The target, a bacterial cyclic nucleotide-binding domain-containing protein, had this sequence: MSLLWRNVFGQKTGDDSLAGFLGSIPLFAEMKPRDLRQLAALVHPRDYDDKETVFSEGDPGSGLYLIRNGRVKIFTRDSSGHEHEIAVLEAGDFFGETTLVSPAVRTASARTLEKSQLVGFFRADLLDCMEKNPRLALRLLFGLTRAMSERLHLADRELKRLHHALHELQAEGQD

The starting design was a 64-residue minibinder: SKLEKLKKKIRSFKGMSPEEKEEFLRALQDLYDGIQHSSGGDSDDKKKKLDELIEILLKLLDDQ

The site centred on a helical stretch of the target carrying L138, L141, F142, T145 and M148, with V101 and M130 alongside and charged E30, R139 and R146 nearby. The binder met this largely nonpolar surface mainly with its second and third helices. All structures and outcomes here were computed, so each verdict reflects a prediction and not a measured affinity.

## Mutant 1

Changing E to D at position 23 and F to Y at position 24, in the binder's second helix, reduced predicted binding. The shorter D23 lost the salt bridge to target R146 while staying near the negative target E30. Y24 added a hydrogen bond to target T145. Either mutation could have been responsible.

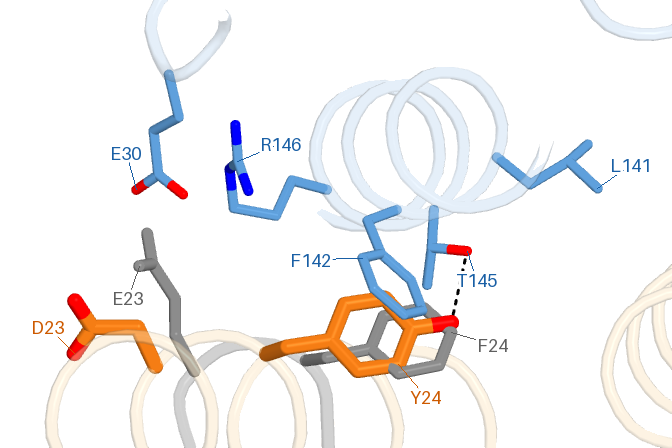
E to D at position 23 and F to Y at position 24 near target E30, T145 and R146, with old side chains gray, new ones orange and target residues blue. Here and below, any dashes link polar atoms that lie close in one sampled model; the text follows the consensus of the predictions, so the two can differ.

## Mutant 2

With F to L at position 24 and L to I at position 61, computed binding went down. L24 still met target F142 and T145, and I61, in the third helix, still met target L138, so the contacts offered no clear explanation.

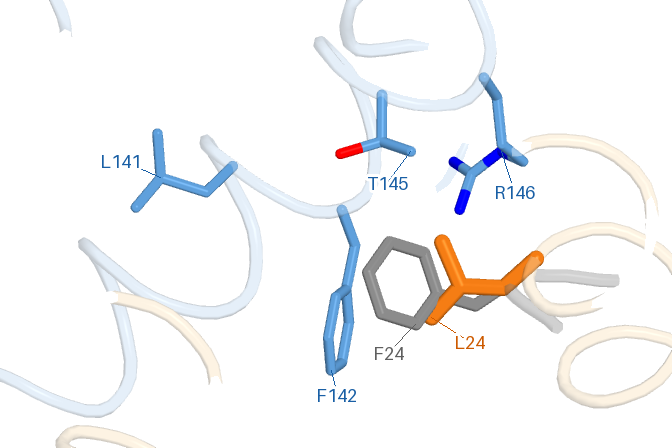
F to L at position 24, beside target F142 and T145.

## Mutant 3

Predicted binding was greatly reduced by L to M at position 53 with L to V at position 61. Residue 53 left target V101 for T145, while the smaller V61 stayed against target L138. Binder E52 also stopped resting against target S102, suggesting a loosened third helix.

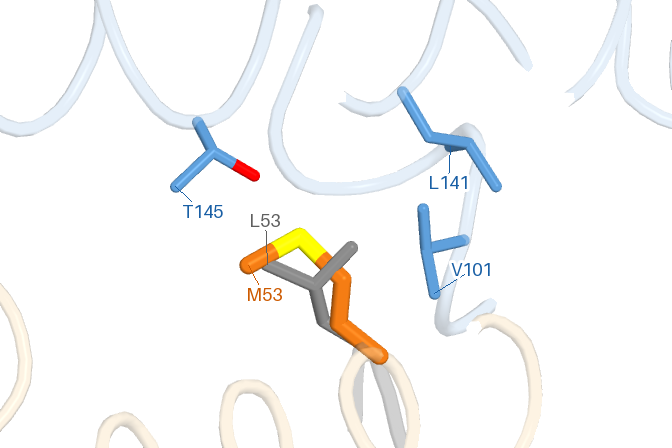
L to M at position 53, among target V101, L141 and T145.

## Mutant 4

Pairing E to R at position 52 with L to V at position 61 sent computed binding down. Binder E52 had hydrogen-bonded to target S102. Arginine lost that bond, lay against target V101 and approached target R123, where like charges may have repelled. V61 still reached target L138, and its share was unresolved.

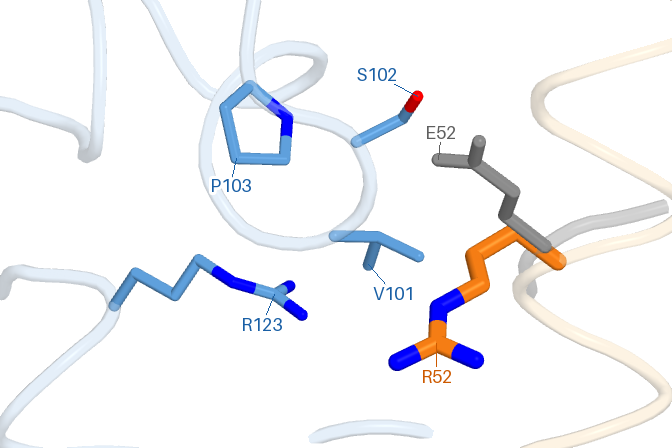
E to R at position 52, with target V101, S102 and R123.

## Mutant 5

A single mutation, G to L at position 34, reduced predicted binding. This second-helix glycine had only grazed target L152, whereas leucine lay against L152, H153 and D156. Binder L28 lost target T145, so the added bulk may have shifted the helix.

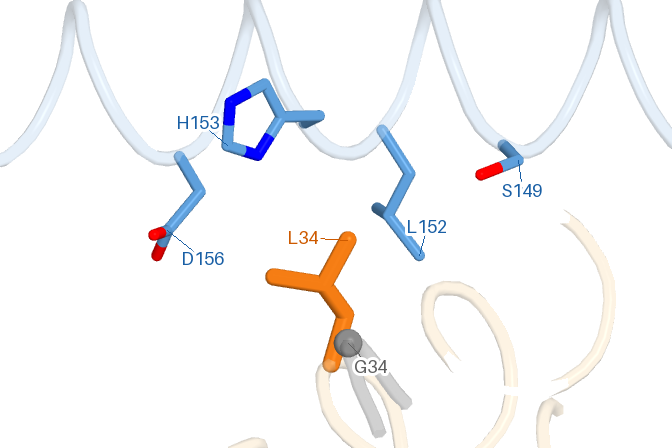
G to L at position 34, near target L152, H153 and D156.

## Mutant 6

Computed binding went down sharply with L to Y at position 31 and K to E at position 49. Binder L31 had contacted target M148 and S149, and binder K49 had hydrogen-bonded to target T98. The mutant could not be placed reliably, so neither the larger ring nor the reversed charge could be singled out.

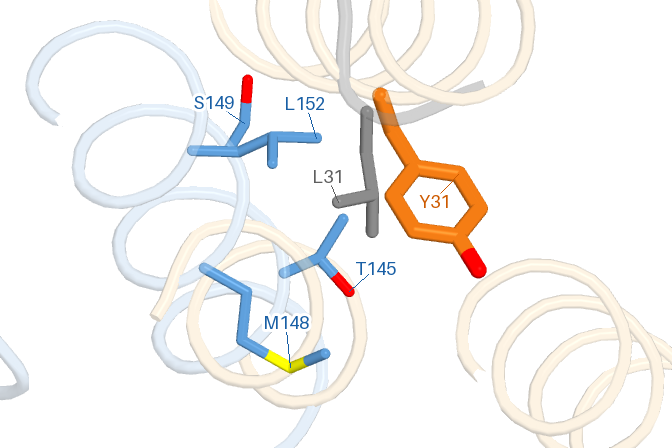
L to Y at position 31, laid onto the earlier design's pose beside target M148 and S149.

## Mutant 7

Together, A to F at position 27 and E to M at position 52 greatly reduced predicted binding. The small A27 had fitted against target T145 and R146, but phenylalanine kept only R146. Binder E23 lost its salt bridge and binder L28 lost target T145, which suggested crowding. Methionine also gave up the hydrogen bond to target S102.

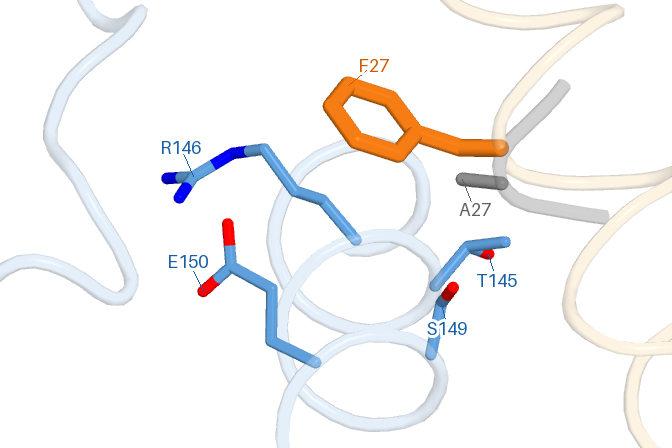
A to F at position 27, with target T145, R146 and S149.

## Mutant 8

After F to L at position 13 and L to F at position 61, computed binding went far down. Both original side chains, one in a loop and one in the third helix, had leaned on target L138. The swap yielded no dependable model of the complex, leaving the cause unknown.

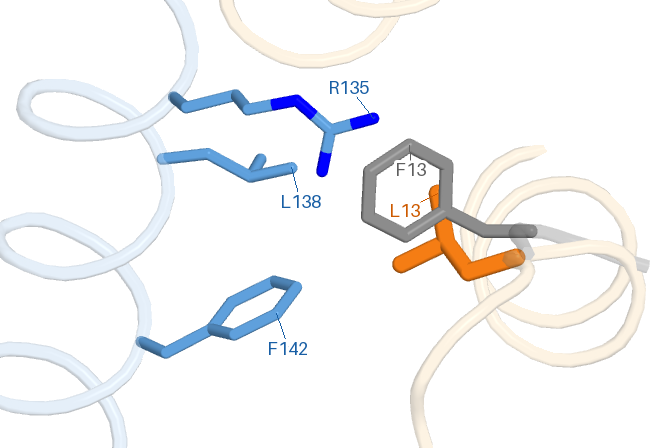
F to L at position 13, laid onto the earlier design's pose near target R135, L138 and F142.

## Mutant 9

Predicted binding was reduced by L to F at position 31. The ring kept target M148 and S149 and reached L152, but binder L28 came away from target T145. As at position 34, extra reach may have cost a good fit elsewhere on the helix.

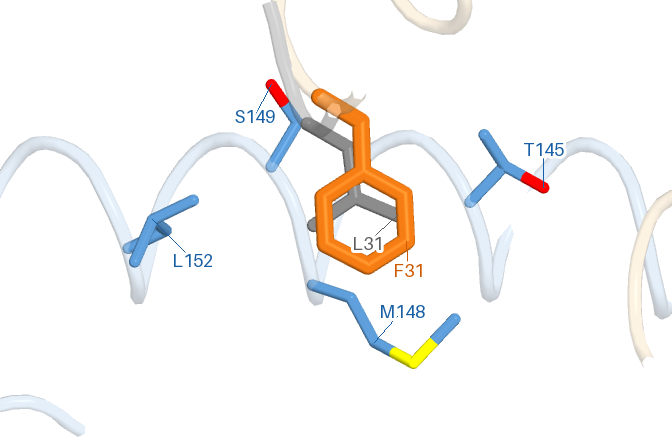
L to F at position 31, beside target M148, S149 and L152.

## Mutant 10

Computed binding also went down with L to R at position 31. Arginine held on to target M148 but lost S149. Taken with the phenylalanine result, this suggested that the spot suited a medium-sized aliphatic side chain.

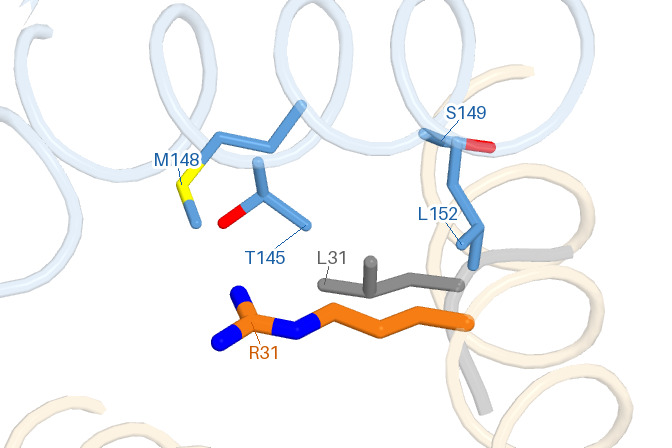
L to R at position 31, near target M148 and S149.

## Mutant 11

Mutating E to T at position 52 left predicted binding essentially unchanged. Threonine lost the hydrogen bond to target S102 but nestled against V101 and S102. New nonpolar contacts elsewhere, with target L141 and F142, may have compensated.

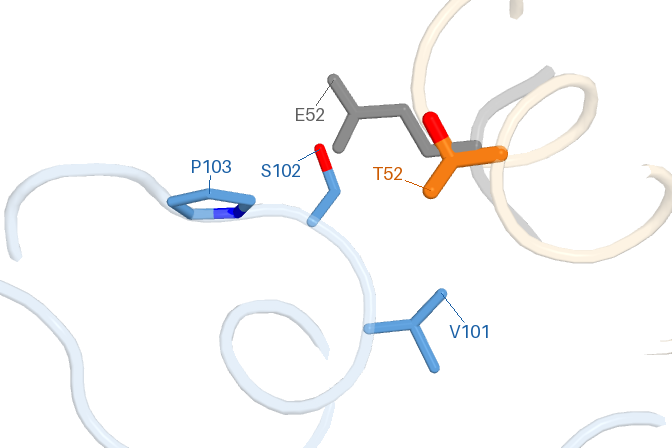
E to T at position 52, with target V101, S102 and P103.

## Mutant 12

Computed binding held about level with F to L at position 24 and I to V at position 35. L24 retained target F142 and T145, while V35 lost a faint contact with target L152. Binder D30 gained a hydrogen bond to target H153 as binder E23 lost its salt bridge, perhaps an even trade.

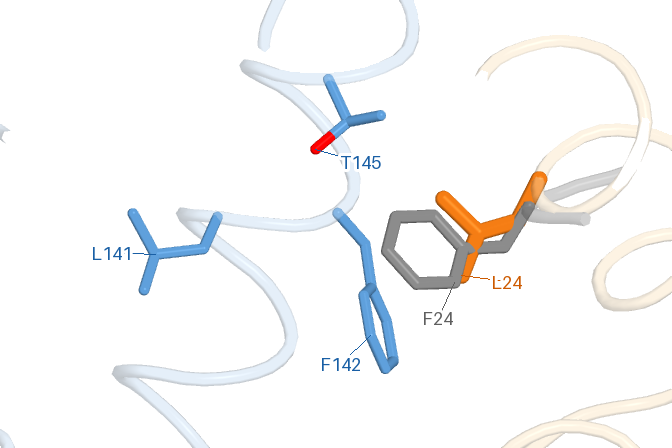
F to L at position 24, among target L141, F142 and T145.

## Mutant 13

On its own, F to Y at position 24 reduced predicted binding. Tyrosine kept target F142 and T145 and again hydrogen-bonded to T145. A hydroxyl must shed water to enter an interface, and this bond may not have repaid the cost, though the contacts did not settle that. The starting design remained the running best.

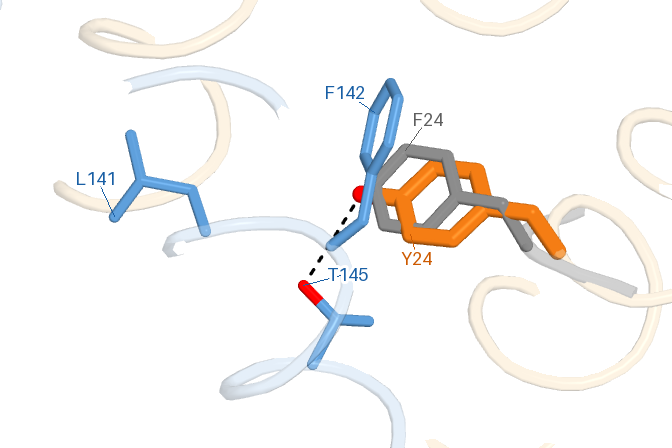
F to Y at position 24, beside target F142 and T145.

## Mutant 14

Changing K to A at position 49 improved predicted binding. This third-helix lysine had hydrogen-bonded to target T98 and lain against S102, whereas alanine only brushed that area. Binder I10 and F13 now reached target F142, and binder L53 reached target L141. Removing the long, charged side chain may have let the nonpolar faces settle together, outweighing the lost salt bridges to target R139 and R146 and the lost hydrogen bonds to T98 and S102. This mutant became the running best, and A49 was carried forward.

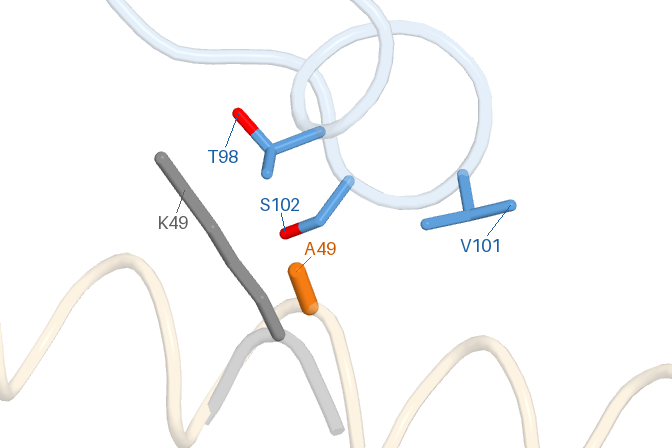
K to A at position 49, near target T98, V101 and S102.

## Mutant 15

Against the new running best, G to V at position 34 brought computed binding down. Valine made fuller contact with target L152, as did binder L31 and I35. Those gains did not explain the result, but both larger residues tried here had fared worse than glycine.

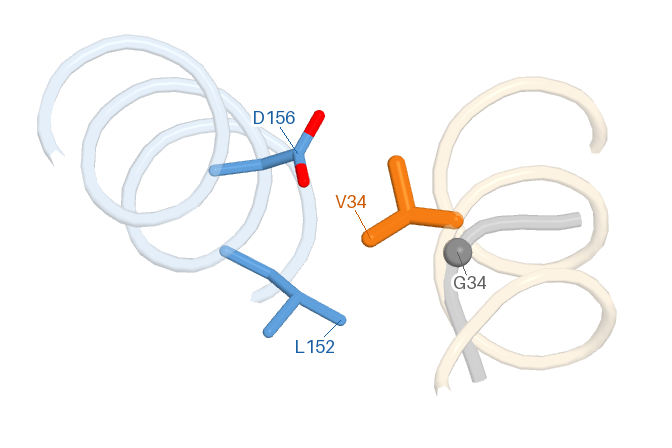
G to V at position 34, with target L152 and D156.

## Mutant 16

Predicted binding was greatly reduced by F to M at position 13 with L to M at position 60. M13 kept target F142 but lost L138, while M60 retained target M130, P134, A137 and L138. Binder L53 left target V101, and a backbone hydrogen bond from binder A27 to target S149 disappeared. Flexible methionine may have fitted less snugly at either position.

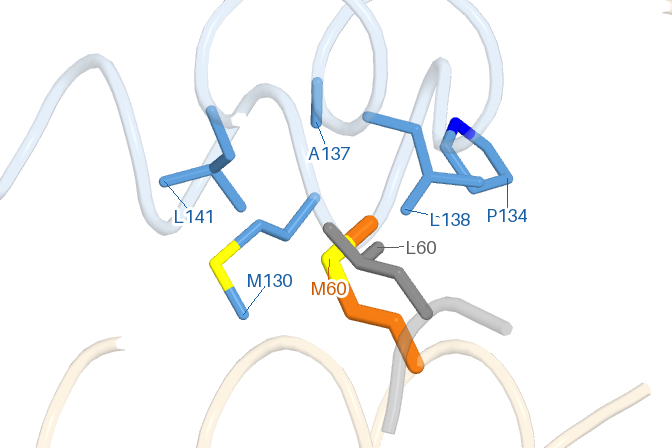
L to M at position 60, among target M130, P134, A137 and L138.

## Mutant 17

With F to H at position 24 and L to M at position 61, computed binding stayed about the same. Histidine kept target F142 but lost T145, which binder L31 picked up, possibly in compensation. M61 preserved the nonpolar contact with target L138.

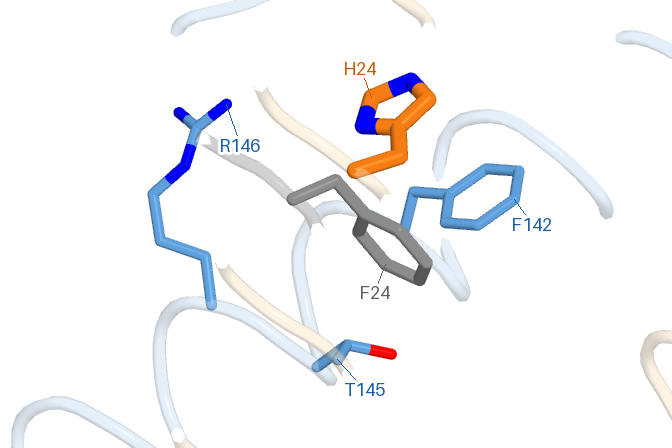
F to H at position 24, near target F142, T145 and R146.

## Mutant 18

Predicted binding was effectively unchanged by F to Q at position 24 and E to H at position 52. Glutamine left target T145 and hydrogen-bonded to R146 and the backbone of F142. Histidine bonded to target S102 and the backbone of V101. These polar bonds may merely have replaced bonds to water, and neither mutation was kept.

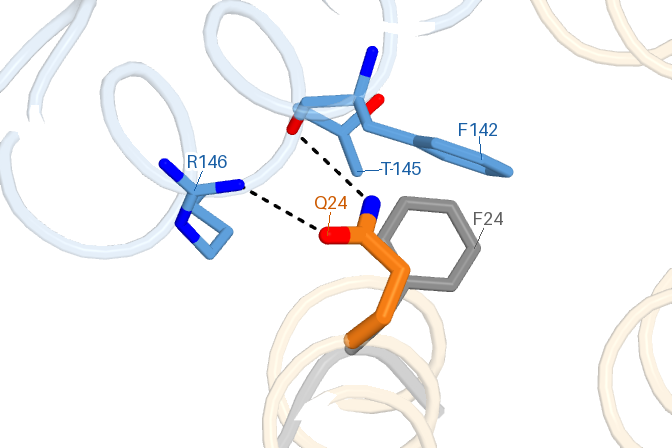
F to Q at position 24, beside target F142, T145 and R146.

## Mutant 19

Computed binding went up with E to R at position 23 and Q to M at position 64. Binder E23 had sat near the like-charged target E30, whereas arginine formed a salt bridge with it and leaned on target F142. At the binder's C-terminus, glutamine had skimmed target P134 and L138, but methionine settled against both and R135. Binder E20 also regained its salt bridge to target R139. Charge pairing and nonpolar coverage were both plausible causes, and neither was isolated. Both mutations joined the running best.

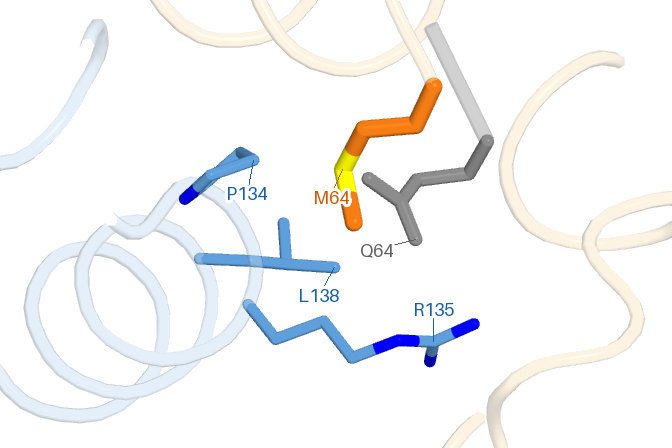
Q to M at position 64, with target P134, R135 and L138.

## The design and its target

The overall best combined E to R at position 23, K to A at position 49 and Q to M at position 64, with predicted binding greatly improved over the start: SKLEKLKKKIRSFKGMSPEEKERFLRALQDLYDGIQHSSGGDSDDKKKALDELIEILLKLLDDM

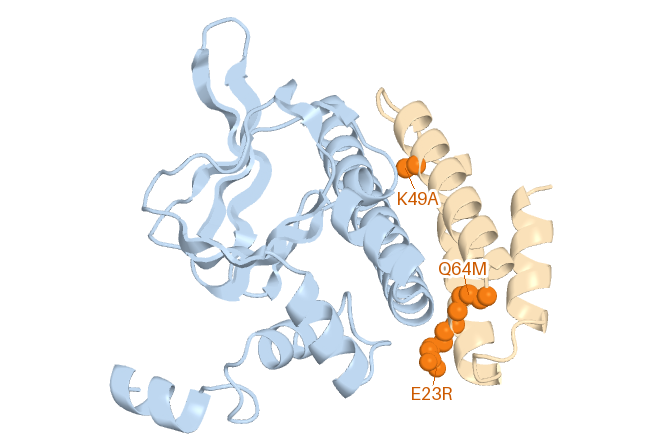
The whole final complex, with the target pale blue, the binder pale orange and side chains that differ from the start as orange spheres.

The predictions favored a broad nonpolar face on the binder. Its F13, M16, F24 and L61 covered target L138 and F142, and its L28 and L31 met target T145 and M148. Binder L53, I56, L57 and L60 spanned the patch around target V101, M130 and L141. Small side chains were preferred at binder positions 34 and 49, and possibly 27, with leucine at 31. A positive residue at 23, facing target E30, and methionine at 64 were favored as a pair. Position 52 tolerated threonine, and position 24 accepted leucine, histidine or glutamine in certain combinations.

The predictions disfavored tyrosine at 24, phenylalanine or arginine at 31, and added bulk at 34. They also suggested caution at 13, 27, 53 and 60, although the large losses there all came from paired mutations. Extra contacts or hydrogen bonds alone were a poor guide to predicted binding.